Engineer: How does a small protein grip a site that mixes charged side chains, exposed backbone and nonpolar patches? The target is 5-formyltetrahydrofolate cyclo-ligase from Eubacteriales, and the binder is a 66-residue minibinder.

Target sequence: MCTDKKTLRGRYLAERASLSAAEKQAIDRAIAQNILQSEFYQQAECIFCYVSTAEEIDTRMVLENALASGRTVCVPLCGKDGSMTARKITALSELRTGHYGILEPSDTAPEIAPENIDLILAPALSCDRKGYRLGYGGGYYDRFLSRTNAVCAALCASQRMSATLPREVFDRRCHYIITEREVLRTDESR

Starting design: MIRFESFDELSKFLPEEVADYEEFFGEPPEVLKALGNSSDPDDRERFQRIGNALFELAIADYLENQ

Analyst: It has to complement a helix and its neighboring loops, replacing the water it displaces from polar groups with partners of its own. The structures and binding effects here are all computed, not measured.

Engineer: What do the binder replacements Glu23Gln, Phe24Leu and Arg49Tyr do together?

Analyst: Predicted binding is reduced, and the candidate has no reliable docked position. Originally, in binder helix 2, Glu23 grazes target Thr7 and Phe24 rests on Gly10. Arg49, in helix 4, hydrogen-bonds to the target backbone at Arg16, Ala17 and Leu19 and forms a salt bridge with target Glu55. Tyrosine is unlikely to reproduce that network, though the effects cannot be separated.

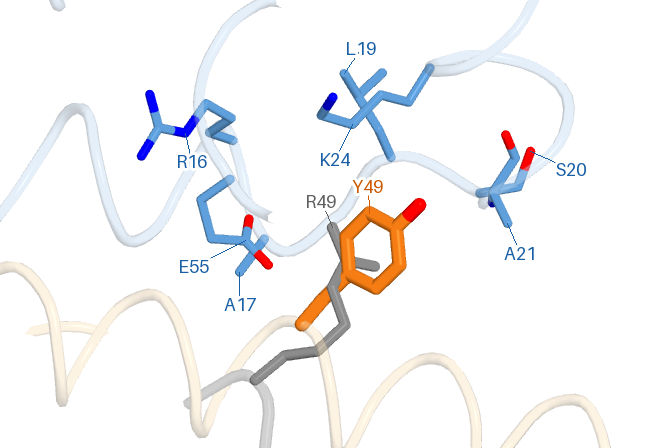
Arg49Tyr near target Arg16, Ala17, Leu19 and Glu55, with the old side chain gray, the new one orange and target residues blue. These views use one predicted model apiece and draw its polar contacts as dashes; the text goes by what most predictions agree on, which may be fewer bonds.

Engineer: What about Arg49Thr, Leu57Met and Glu64Met, all in helix 4?

Analyst: These also reduce predicted binding and leave the placement uncertain. Leu57 originally lies against target Arg9, Gly10 and Leu13, while Glu64 pairs with Arg9. Removing the charges at both 49 and 64 may be the cost.

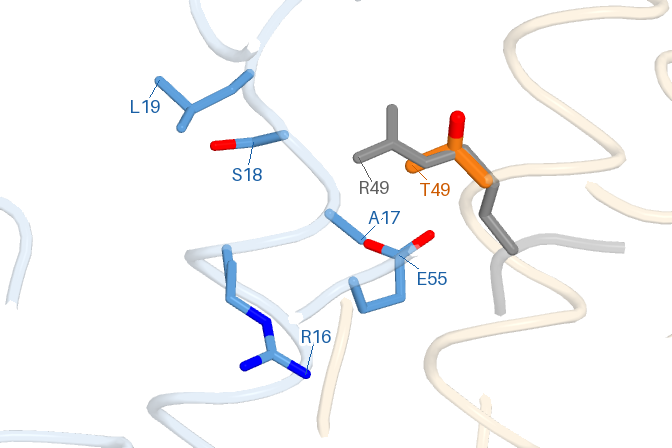
Arg49Thr beside target Arg16, Ala17, Leu19 and Glu55.

Engineer: And Glu64Asp alone?

Analyst: Predicted binding is greatly improved, making this the running best. Glutamate packs against target Arg9 and Gly137. Aspartate, one carbon shorter, keeps the Arg9 salt bridge and adds a hydrogen bond to the Gly138 backbone, so its reach seems to suit both partners. Binder Phe24, Leu57 and Ala60 also gain contacts, while Leu63 leaves target Tyr140.

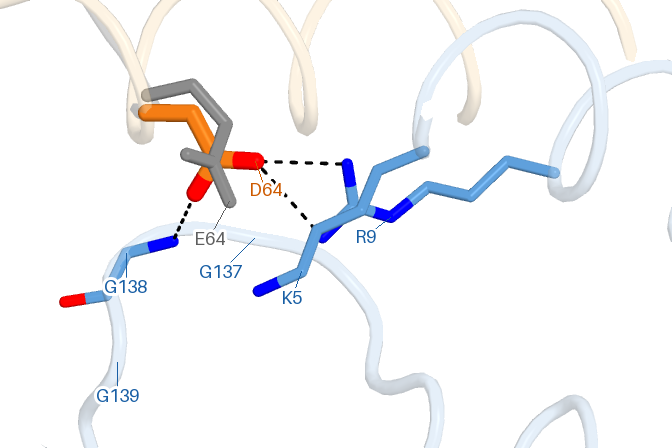
Glu64Asp with target Arg9, Gly137 and Gly138.

Engineer: On that design, how do Asp20Leu, Asp61Glu and Leu63Asn fare?

Analyst: They improve predicted binding, and all carry forward. Asn63 keeps leucine's contact with target Gly137 and hydrogen-bonds to the Tyr136 backbone, a plausible fit for an amide beside an exposed loop. Leu20, in helix 2, only brushes target Lys6, and Glu61 touches that lysine without aspartate's salt bridge. No single replacement can take the credit.

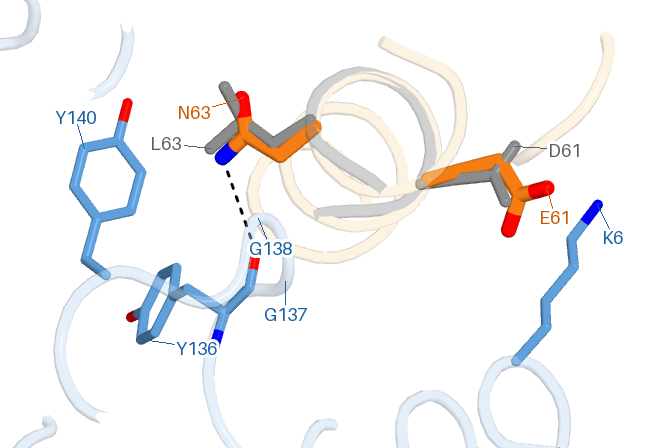
Leu63Asn and Asp61Glu with target Lys6, Tyr136 and Gly137.

Engineer: What happens with Ile59Ala and Glu61Lys?

Analyst: Predicted binding is sharply reduced. In helix 4, alanine loses isoleucine's packing against target Tyr100, and Lys61 puts a positive charge near target Lys6. Binder Asn63 also loses its hydrogen bond. Lost packing and repulsion could both contribute.

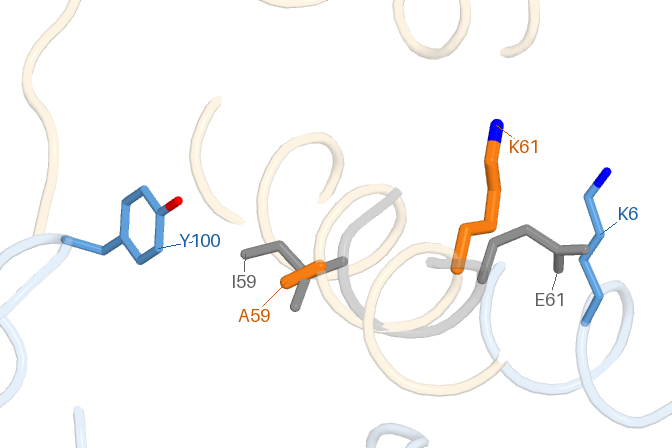
Ile59Ala and Glu61Lys with target Lys6 and Tyr100.

Engineer: How about Leu57Tyr with Glu61Arg?

Analyst: The pair reduces predicted binding. Tyr57 keeps target Arg9 and Gly10 but trades Leu13 for Lys6, which Arg61 no longer holds. Binder Phe24 and Ala60 lose contacts too, so the larger ring may disturb how the helices sit.

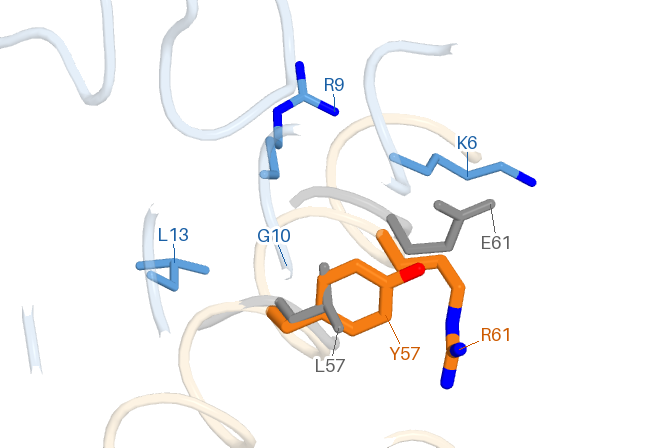
Leu57Tyr and Glu61Arg with target Lys6, Arg9, Gly10 and Leu13.

Engineer: What does Phe25Met do in helix 2?

Analyst: It greatly reduces predicted binding, leaving no dependable model of the complex. Phe25 covers target Ala14. A rigid ring may fit over that small side chain, or brace the binder itself, in a way flexible methionine cannot.

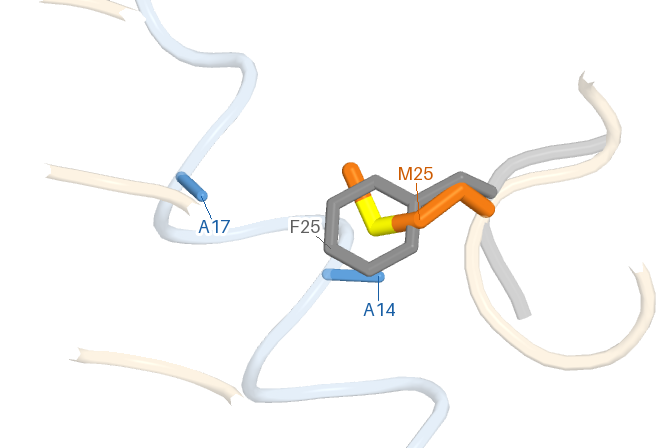
Phe25Met beside target Ala14 and Ala17.

Engineer: And Asn63Gly?

Analyst: Here too, predicted binding is much reduced. The hydrogen bond to target Tyr136 and the packing on Gly137 give way to a faint touch on Gly138. Glycine may also loosen the end of helix 4, right beside binder Asp64.

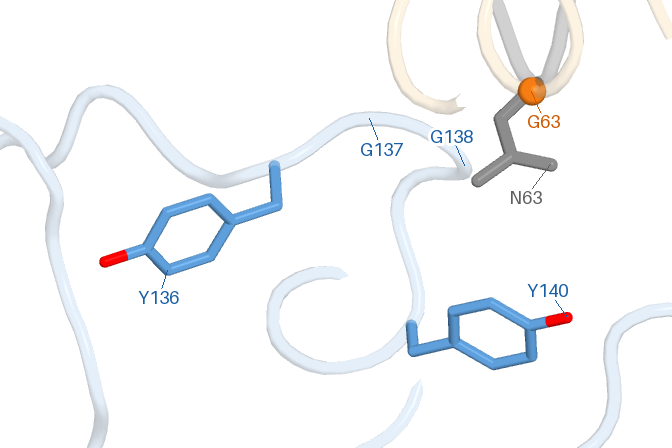
Asn63Gly near target Tyr136, Gly137 and Gly138.

Engineer: What comes of Met1Glu, Phe55Leu and Leu57Phe?

Analyst: Predicted binding is reduced. The binder's first residue loses a backbone hydrogen bond with target Tyr100 and merely skims Gly101. Leu55, in helix 4, still meets Tyr100, while Phe57 keeps leucine's partners and adds target Lys6. As in the Tyr57 candidate, binder Phe24 leaves target Thr7 and Arg11, hinting that a ring at 57 crowds the interface.

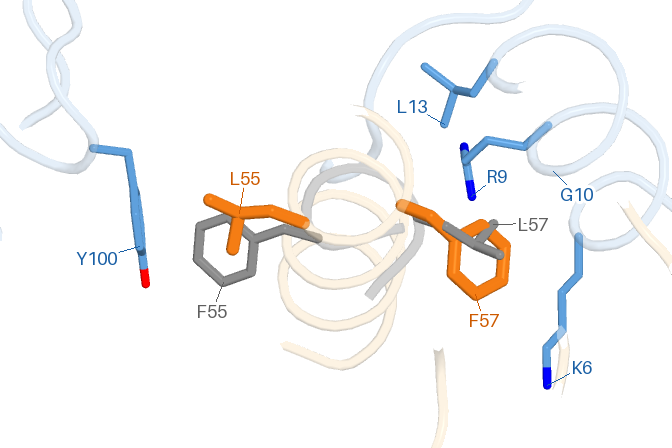
Leu57Phe and Phe55Leu with target Lys6, Arg9, Gly10, Leu13 and Tyr100.

Engineer: Suppose helix 4 takes Ala53Met, Phe55Leu and Glu56Asp?

Analyst: That candidate shows a large reduction in predicted binding. Met53 spreads from target Leu13 onto Arg16, Ala17 and Glu55, and binder Leu55 stays on target Tyr100. Asp56 reaches target Tyr136 and hydrogen-bonds to Thr53, but loses glutamate's salt bridge with Arg16. The added contacts apparently cannot offset that loss, or possible crowding by methionine.

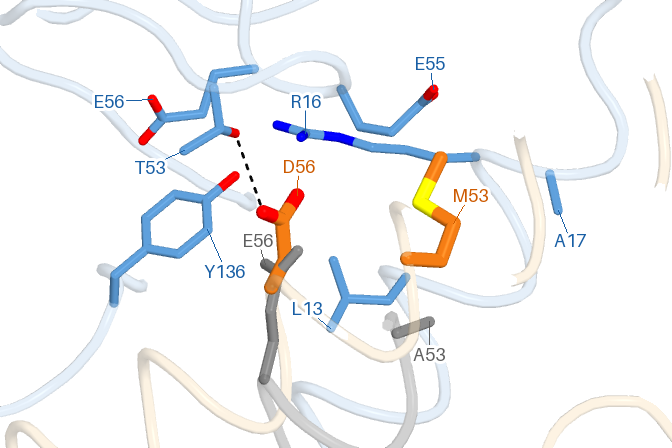
Glu56Asp and Ala53Met with target Leu13, Arg16, Ala17, Thr53, Glu55 and Tyr136.

Engineer: What about Glu23Lys and Phe24Met in helix 2?

Analyst: Predicted binding improves, and this becomes the running best. Lys23 just reaches target Thr7, where glutamate has no lasting contact. Met24 keeps target Gly10 but gives up phenylalanine's contacts with Thr7 and Arg11. These contacts do not explain the gain.

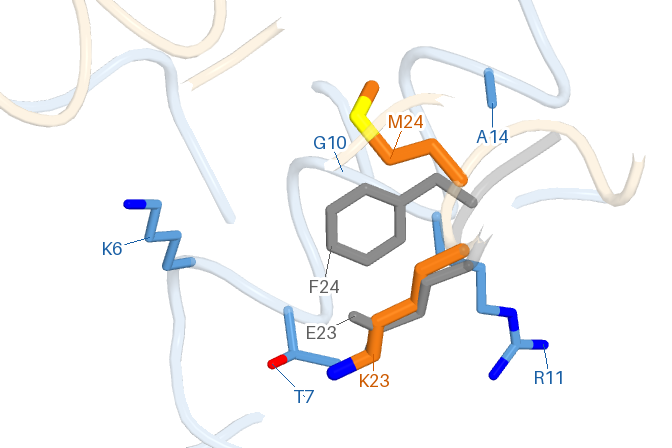
Phe24Met and Glu23Lys with target Thr7, Gly10 and Arg11.

Engineer: How do Ala34Ser in helix 3 and Glu45Leu in helix 4 compare?

Analyst: Predicted binding is essentially unchanged, and neither is kept. Neither position engages the target consistently, before or after.

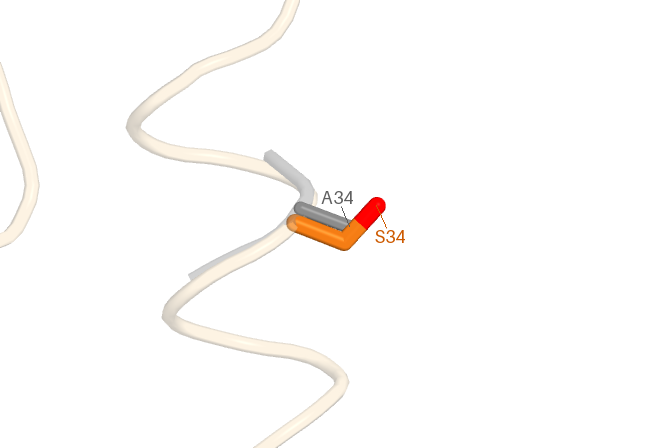
Ala34Ser, with no target residue close enough to draw.

Engineer: And Met24Leu?

Analyst: It reduces predicted binding. Leucine keeps target Gly10 and adds Arg11, while binder Glu17 and Leu57 pick up target Lys6. However, binder Phe25 leaves target Ala17, and Glu61 loses the salt bridge it makes with target Arg9 in the running best. Branched leucine may shift the helices where methionine adapts.

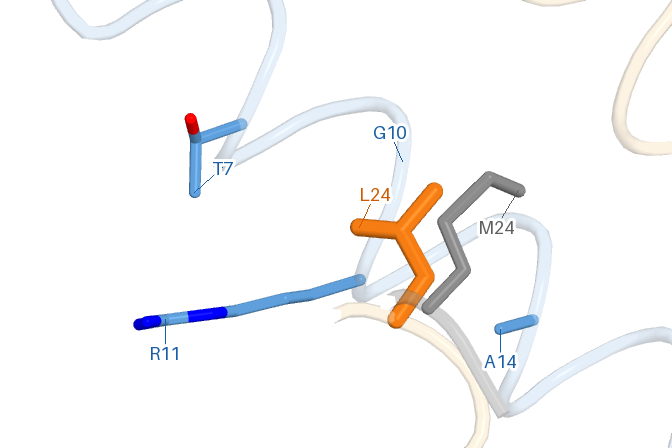
Met24Leu beside target Gly10 and Arg11.

Engineer: What is the effect of Ala19Glu in helix 2?

Analyst: Predicted binding stays about the same, and so the running best stands. Neither side chain has a steady target partner, so the added charge probably faces solvent.

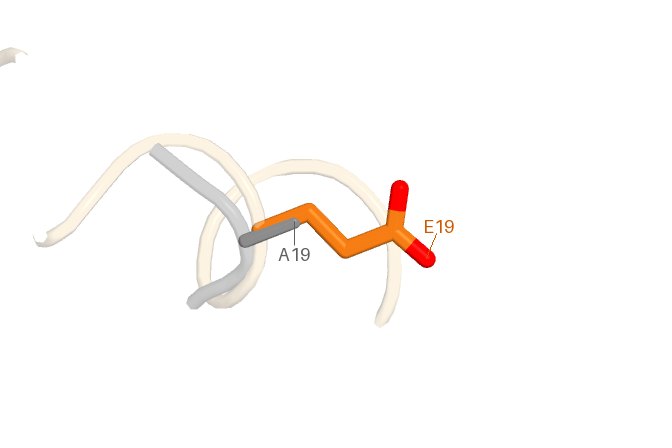
Ala19Glu, with no target residue near enough to show.

Engineer: What follows from Arg49Asn, Ile59Val and Asn63Asp?

Analyst: Predicted binding is heavily reduced, with no trustworthy docking. The original residues hold, respectively, the target's Arg16 to Leu19 stretch and Glu55, its Tyr100, and its Gly137. Asparagine lacks arginine's reach and charge, a likely liability, but the other replacements may contribute.

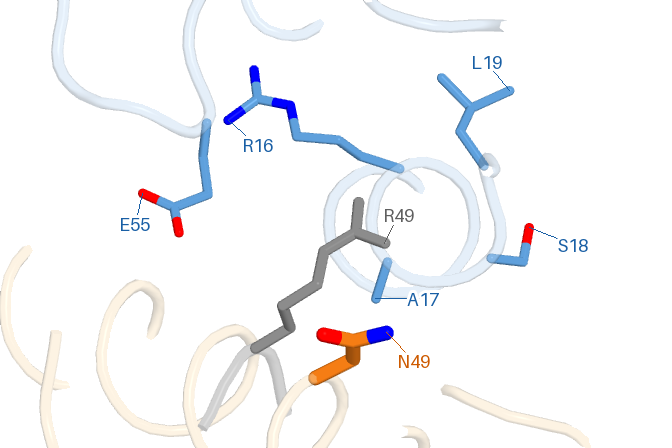
Arg49Asn near target Arg16, Ala17, Leu19 and Glu55.

Engineer: And Glu56Gln by itself?

Analyst: Predicted binding is greatly reduced. Glutamine is nearly the same size and still lies on target Leu13, but the salt bridge with Arg16 disappears. Together with the Asp56 candidate, this suggests the position needs both negative charge and glutamate's length.

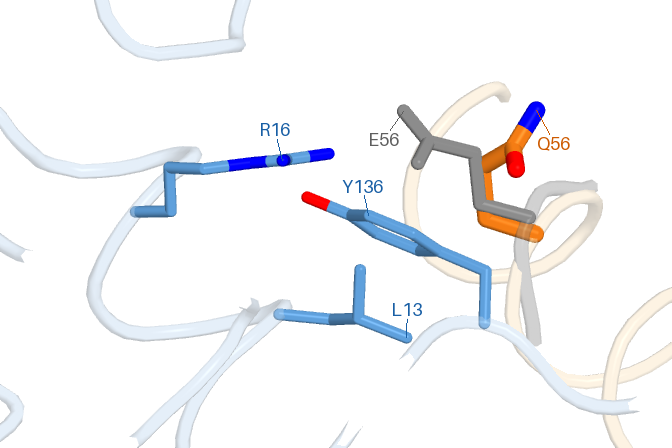
Glu56Gln with target Leu13, Arg16 and Tyr136.

Engineer: How do Arg49Ser, Phe55Leu and Leu57Ile fare?

Analyst: They reduce predicted binding by a wide margin. Of arginine's network, serine keeps only a hydrogen bond to the target's Ala17 backbone. Leu55 still touches target Tyr100, and Ile57 swaps target Arg9 for Lys6. Binder Glu56 and Glu61 lose their salt bridges as well, which new contacts elsewhere do not seem to repay.

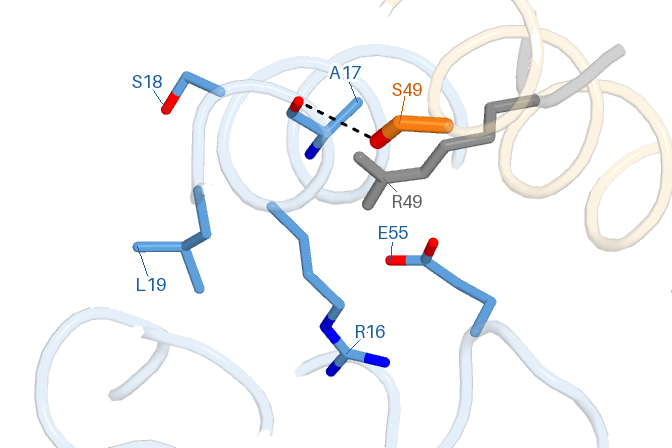
Arg49Ser with target Arg16, Ala17, Leu19 and Glu55.

Engineer: What about Arg3Phe, in the binder's opening loop?

Analyst: Predicted binding is effectively unchanged, so it is not adopted. Neither residue makes a persistent contact with the target.

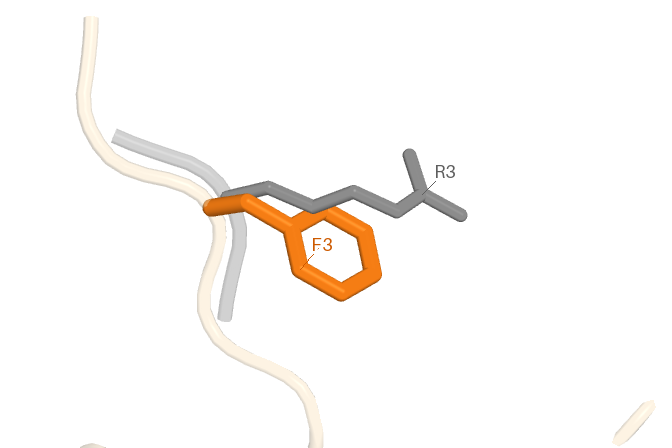
Arg3Phe, with no target residue within drawing range.

Engineer: Which design is best overall?

Analyst: The one carrying Asp20Leu, Glu23Lys, Phe24Met, Asp61Glu, Leu63Asn and Glu64Asp. Its predicted binding is greatly improved over the start, and its interface is modelled with confidence.

Final sequence: MIRFESFDELSKFLPEEVALYEKMFGEPPEVLKALGNSSDPDDRERFQRIGNALFELAIAEYNDNQ

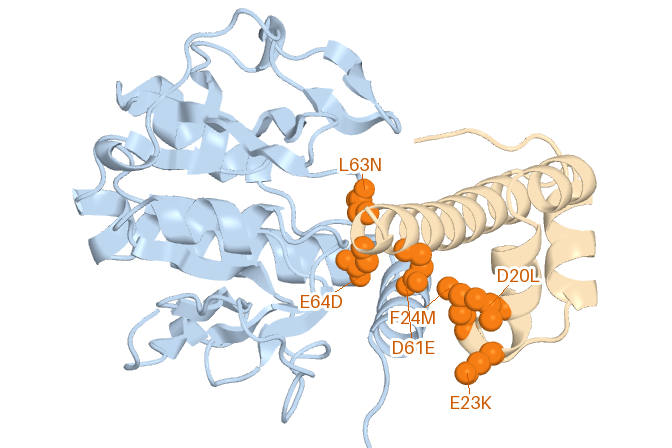
The final complex, with the target pale blue, the binder pale orange and side chains that differ from the start as orange spheres.

Engineer: So what does this target want from a binder?

Analyst: The predictions favor charges of the right sign and length along helix 4. Long Glu56 reaches target Arg16, short Asp64 links target Arg9 to the Gly138 backbone, and Glu61 sits by target Lys6 and Arg9. Arg49 joins target Glu55 and the nearby backbone; every candidate lacking it fares worse, though it is never replaced alone. Asn63 lies against target Gly137, although its Tyr136 hydrogen bond is absent from the final model.

For packing, they favor binder Met24 over target Gly10, aromatic Phe25 over Ala14 and Ala17, Ala53 and Leu57 on Leu13, Ala60 against Arg9 and Tyr136, and Phe55 and Ile59 on Tyr100.

Single replacements argue against leucine at 24, methionine at 25, a neutral amide at 56 and glycine at 63. Combined ones suggest, less firmly, avoiding positive charge at 61, bulk at 53 or 57, and smaller side chains at 55 or 59. Changes away from the interface make little predicted difference, and extra contacts are no guarantee of improvement, especially when a salt bridge is lost.